Design review: a minibinder for a plant enoyl-CoA isomerase

This site asks a binder to satisfy the backbone hydrogen bonds of an exposed strand while covering a neighbouring nonpolar patch bordered by histidines and charged side chains. The target is enoyl-CoA delta isomerase 2, peroxisomal-like, from Mesangiospermae, and its sequence here may represent a single domain. All structures and binding outcomes below are computed predictions, not measurements.

Target sequence: MPTVAAVNGHASAAGVVIPLCHDYVVMRRDRGVLYVNDLEMGLKIPELYMAFFRAKTSGWALRDLVLRGLKIKGEELLKMGIVDAVYDGEEGVTNAGMKMADDLARRKWDGEVYAEIRKGLYSEFCGMLGIASKAIGTPKL

Starting minibinder, 67 residues: SSASINIAGLKIEIYFNKNVDAMVYIIKDADEDEEEDVTEEELFEKVKEFIRDVLEGDPEKILRRYQ

Initially, M23, Y25 and I27 in the binder's third strand pair with the target backbone from P2 to N8. The binder's first helix lies alongside, presenting side chains from F44 to L55. Each step makes two replacements in the parent, meaning the best design so far, and is ranked against it.

Step 1, F44S with L55E, leaves the ranking about the same, and the parent stays. Binder F44 rests against target P46, L48 and Y49, whereas serine makes a hydrogen bond to Y49. Farther along the helix, E55 keeps leucine's contacts with target R118, F125 and I131 and adds a salt bridge to R118. The new polar bonds may simply offset the loss of nonpolar burial.

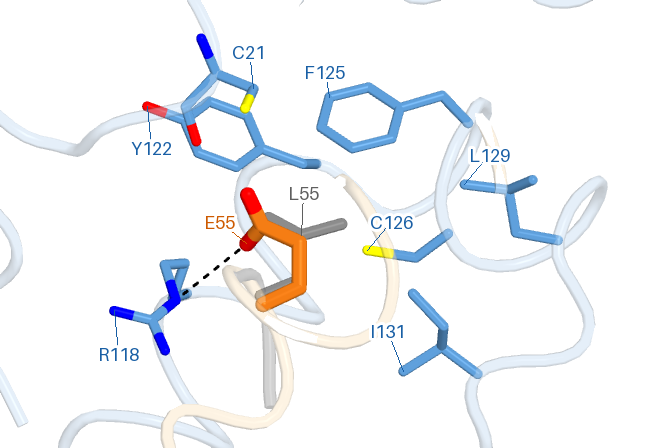
Binder L55E near target R118, F125 and I131, with the old side chain gray, the new one orange and target residues blue. Throughout, dashed lines are the polar contacts of just the one model drawn; some don't hold up in repeat predictions, and the text doesn't count them.

Step 2 combines R52P and L55W and ranks lower. Proline still touches target I131 but loses arginine's hydrogen bond to the target L129 backbone. Tryptophan leaves I131, reaches target Y122 and C126, and bonds to the backbone of target C21. Proline tends to disrupt helices, which could outweigh these additions, though its effect is not isolated.

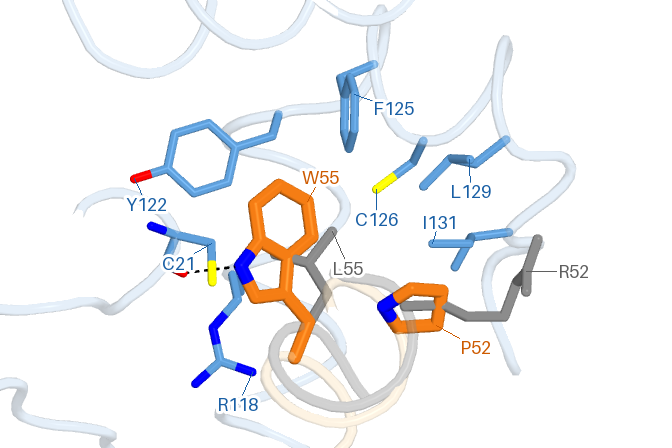
Binder L55W and R52P with target C21, Y122, C126, L129 and I131.

In step 3, M23Y and R52V are expected to reduce affinity. Binder Y23 preserves the strand pairing and the contact with target M1, and also meets target T3. On the helix, V52 lies against target L129 and I131 without the hydrogen bond to L129. Valine's weak preference for helices is one possible cost, and the bulkier ring on the strand is another.

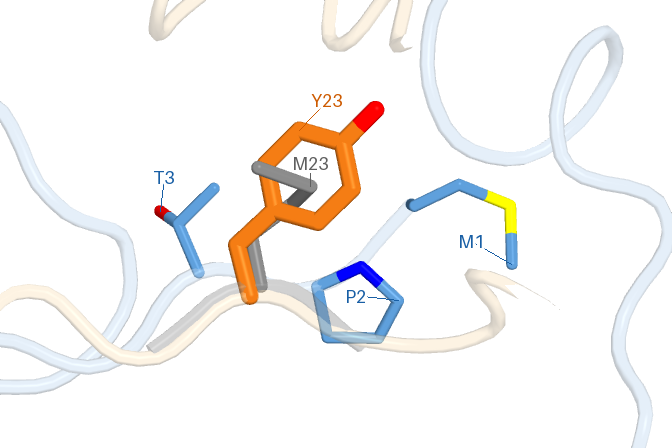
Binder M23Y beside target M1, P2 and T3.

With F44V and G57R, step 4 ranks level with the parent and is not adopted. Valine only grazes the target P46 and Y49 surface that phenylalanine covers, while the new loop arginine settles against target M1 and T3. Together with the serine result, this suggests that binder position 44 can do without a ring.

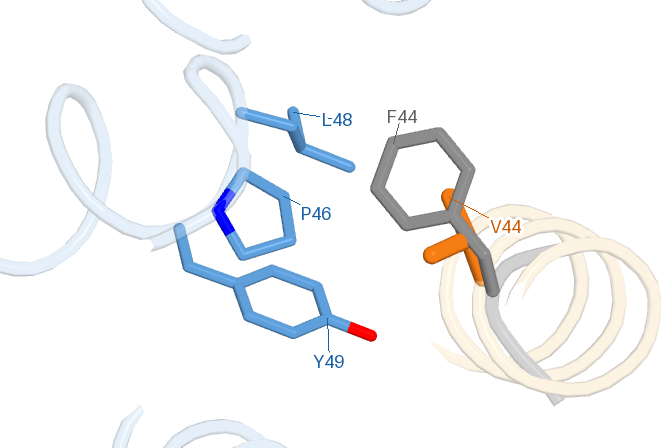
Binder F44V facing target P46, L48 and Y49.

Step 5 introduces V47F and F50L, and the design ranks lower. Both helix positions keep touching target I18, but F47 trades target Y49 for A14, and L50 loses target C21 and H22. Binder I7 and L10 also come away from I18. A ring at 47 may crowd this cluster without filling the space vacated at 50.

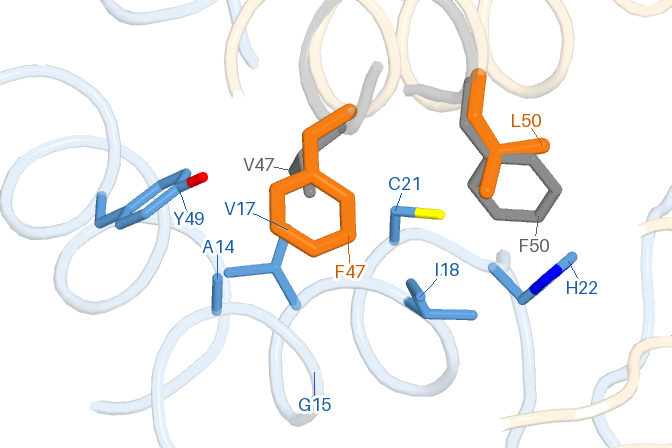
Binder V47F and F50L among target A14, I18, C21, H22 and Y49.

Step 6, Y25F with R52K, is expected to enhance affinity and becomes the parent. Binder F25 retains tyrosine's strand pairing and its contacts with target T3 and H22. Lysine exchanges the hydrogen bond to target L129 for packing against that residue, and still meets target I131. Removing a hydroxyl may make the ring cheaper to bury, and lysine's flexible chain may suit the nonpolar surface, but neither replacement can be credited alone.

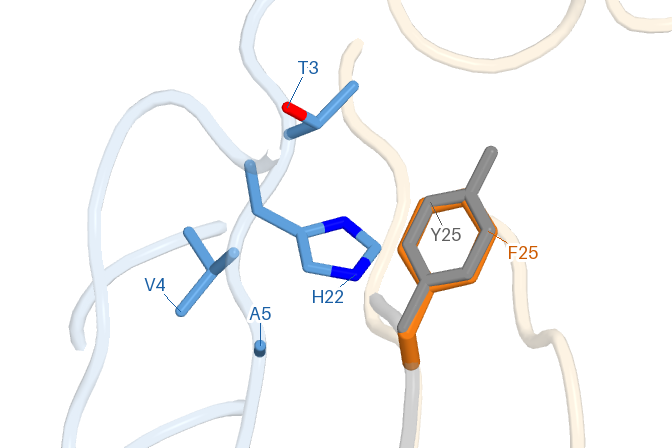
Binder Y25F alongside target T3, V4, A5 and H22.

Step 7 pairs I7L with L10R and ranks below this parent. In the binder's first strand, L7 maintains the contact with target I18. In the second, R10 leaves I18 for target H10 and bonds to its backbone, while binder D29 loses a hydrogen bond to that histidine. Arginine may both thin the cover over I18 and disturb the polar contacts nearby.

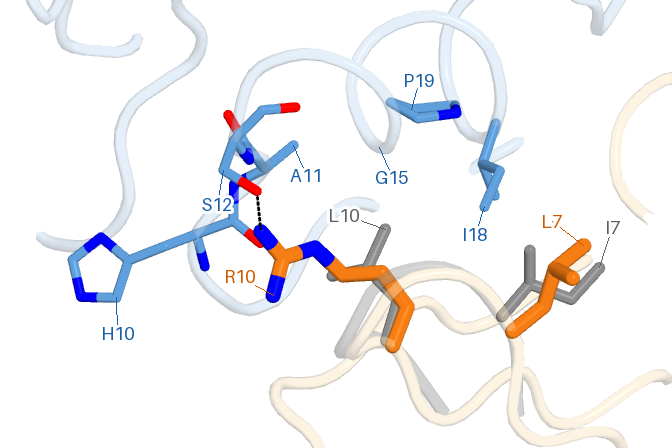
Binder L10R and I7L near target H10, G15 and I18.

M23L and I51V make little difference to the ranking in step 8, and neither is kept. Binder L23 reproduces methionine's strand pairing and its contacts with target M1 and T3. The smaller helix residue V51 stays on target C21 and exchanges target V17 and L129 for F125, apparently an even trade.

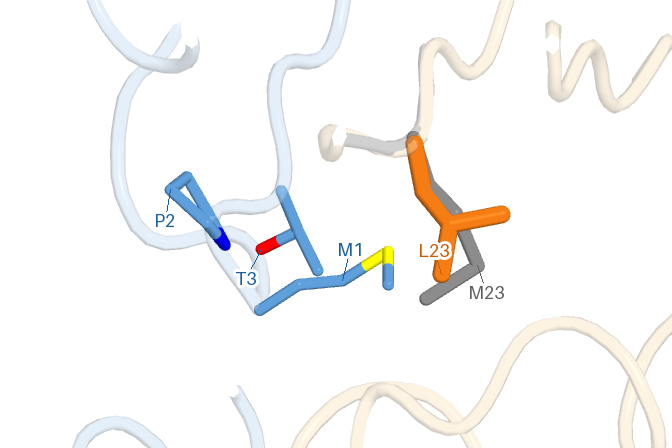
Binder M23L next to target M1, P2 and T3.

For step 9, I26Y with F50A, the prediction is reduced affinity. The strand tyrosine keeps target T94 but exchanges M98 for A6. On the helix, alanine scarcely reaches target I18 and gives up C21 and H22. Both steps that shrink binder F50 thus rank lower, which points to a need for its broad ring, although each includes another replacement.

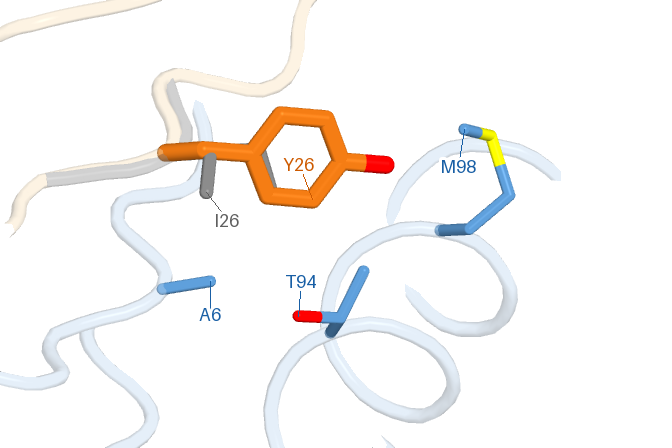
Binder I26Y with target A6, T94 and M98.

Step 10 makes D29W and K52R and ranks lower. At the end of the paired strand, binder D29 hydrogen-bonds to the backbone and side chain of target H10 and forms a salt bridge with target R31. Tryptophan remains against target G9 and H10 but supplies none of these bonds. Their loss is a plausible cause, though the return to arginine, which restores the bond to target L129, may also count.

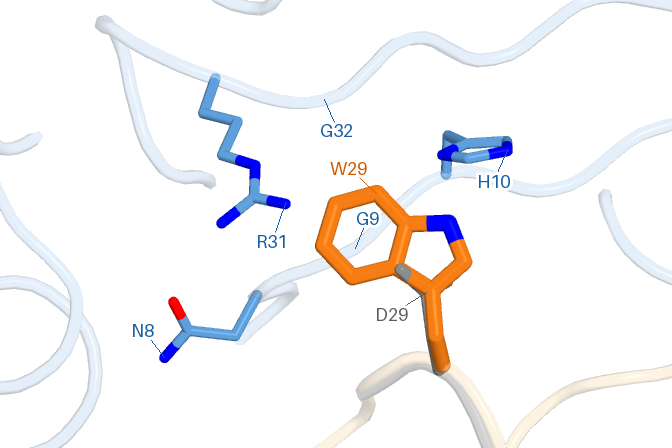
Binder D29W beside target G9, H10 and R31.

Step 11, Y15L with F25Q, leaves expected affinity essentially unchanged, so the parent stands. In the second strand, L15 loses tyrosine's contact with target M98 and finds no stable substitute. Binder Q25 keeps the backbone pairing, leaves target T3 and hydrogen-bonds to target H22. Position 25 appears able to accept a polar side chain that has a bonding partner.

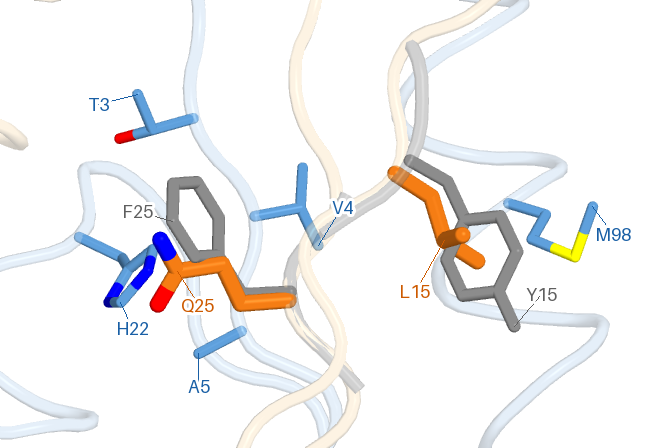
Binder F25Q and Y15L with target T3, H22 and M98.

In step 12, V20K and I51A rank higher, and both pass into the new parent. Loop position 20 only brushes target M1 with either side chain. Binder A51 keeps target C21 and exchanges V17 and L129 for F125, while binder I27 gains target H22 and binder L55 gains target Y122. Small, helix-favoring alanine may let the helix seat better. However, valine makes the same exchange without a gain, so direct contacts do not explain the result, and the lysine may contribute.

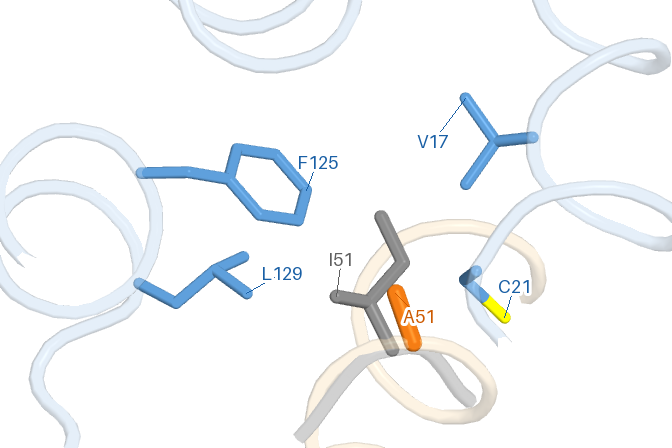
Binder I51A among target V17, C21, F125 and L129.

Step 13 brings K52I and L55D, which are expected to reduce affinity. Binder position 52 shifts from target I131 to L129. Aspartate keeps the backbone hydrogen bond to target R118 and adds a salt bridge, but sheds leucine's packing against target R118, Y122, F125, C126 and I131. The longer glutamate retains packing in step 1, so lost coverage seems a likelier cost than negative charge.

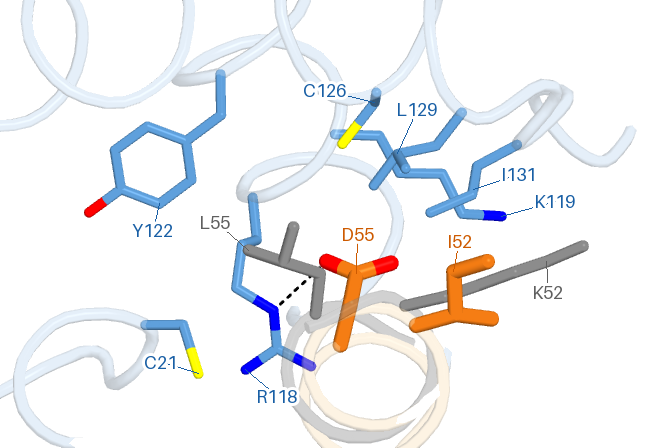
Binder L55D and K52I near target R118, Y122, L129 and I131.

Step 14, D21G with M23L, ranks alongside the parent and is set aside. Glycine removes the binder loop's salt bridge to target K108 and most of its contact with target A105. Leucine again preserves the strand pairing and the contact with target M1. The salt bridge may add little, as is common where water competes for the charges.

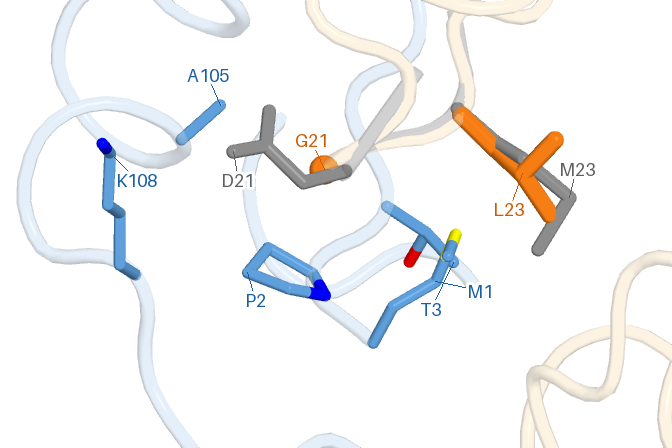
Binder M23L and D21G with target M1, P2, A105 and K108.

K18E and I27T produce no clear change in rank in step 15, and the parent is retained. Binder loop residue 18 loses its backbone hydrogen bond to target D102. Threonine leaves target I18, P19 and H22 for V7, yet still pairs with target A6 and N8. The backbone at binder position 27 may matter more than its side chain.

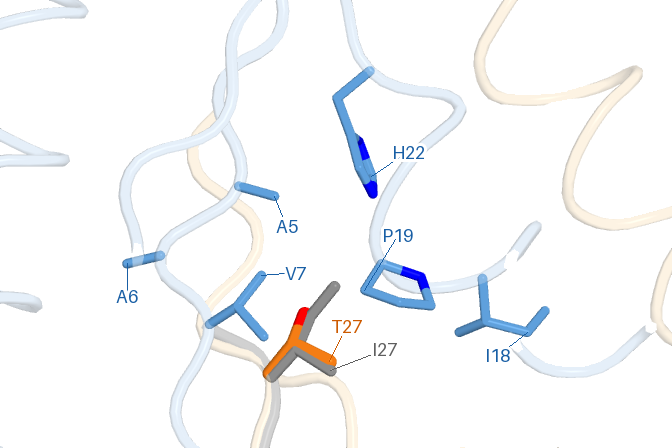
Binder I27T near target A6, V7, I18, P19 and H22.

Step 16 combines F25V and L55W, with expected affinity similar to the parent's, and neither is carried forward. Valine keeps the strand pairing and target H22, exchanging target T3 for A5. Tryptophan bonds to the target C21 backbone and packs against target C21 and F52 in place of C126 and I131. Its tolerance here casts further suspicion on the proline in step 2, although the parents differ.

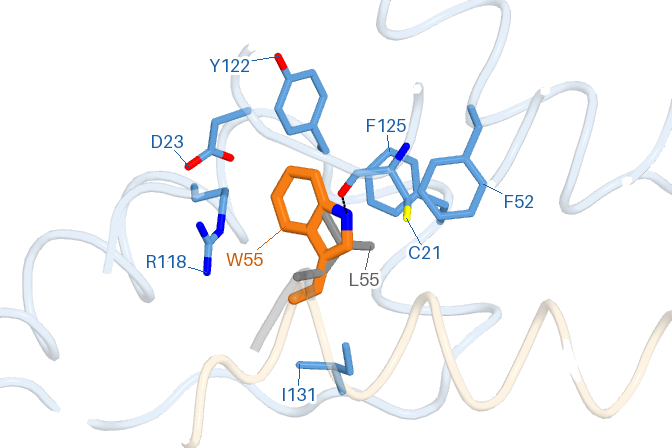
Binder L55W among target C21, F52, R118, Y122 and F125.

The best design overall comes from step 12 and carries V20K, Y25F, I51A and R52K. It ranks higher than the start, and its interface is predicted with confidence.

Final sequence: SSASINIAGLKIEIYFNKNKDAMVFIIKDADEDEEEDVTEEELFEKVKEFAKDVLEGDPEKILRRYQ

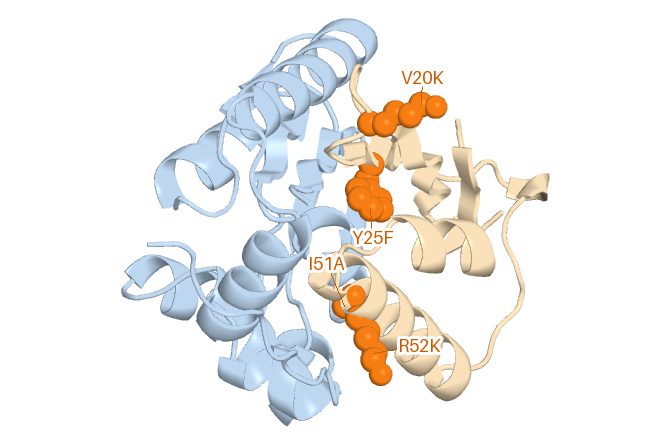
The final complex, with the target pale blue, the binder pale orange and side chains that differ from the start as orange spheres.

The predictions favor a binder whose positions 23, 25 and 27 pair with the target strand, with some freedom in their side chains. Because replacements come in pairs, individual preferences remain inferences. The favored pattern places nonpolar binder residues 7, 10, 12 and 47 around target I18, a phenylalanine at 50 across target I18, C21 and H22, and an aspartate at 29 beside target H10 and R31. Binder position 55 appears to need enough length to cover target R118 and F125. The best ranking combines binder F25 and K52 with K20 and a small A51, while positions 15, 18, 21 and 44 look more forgiving.

The predictions disfavor designs that shrink binder F50, add a ring at 47, put arginine at 10, strip the polar bonds from 29 or shorten 55 to aspartate. They also disfavor those with proline, valine or isoleucine at binder position 52, where a long, flexible side chain suited to a helix seems to fit best.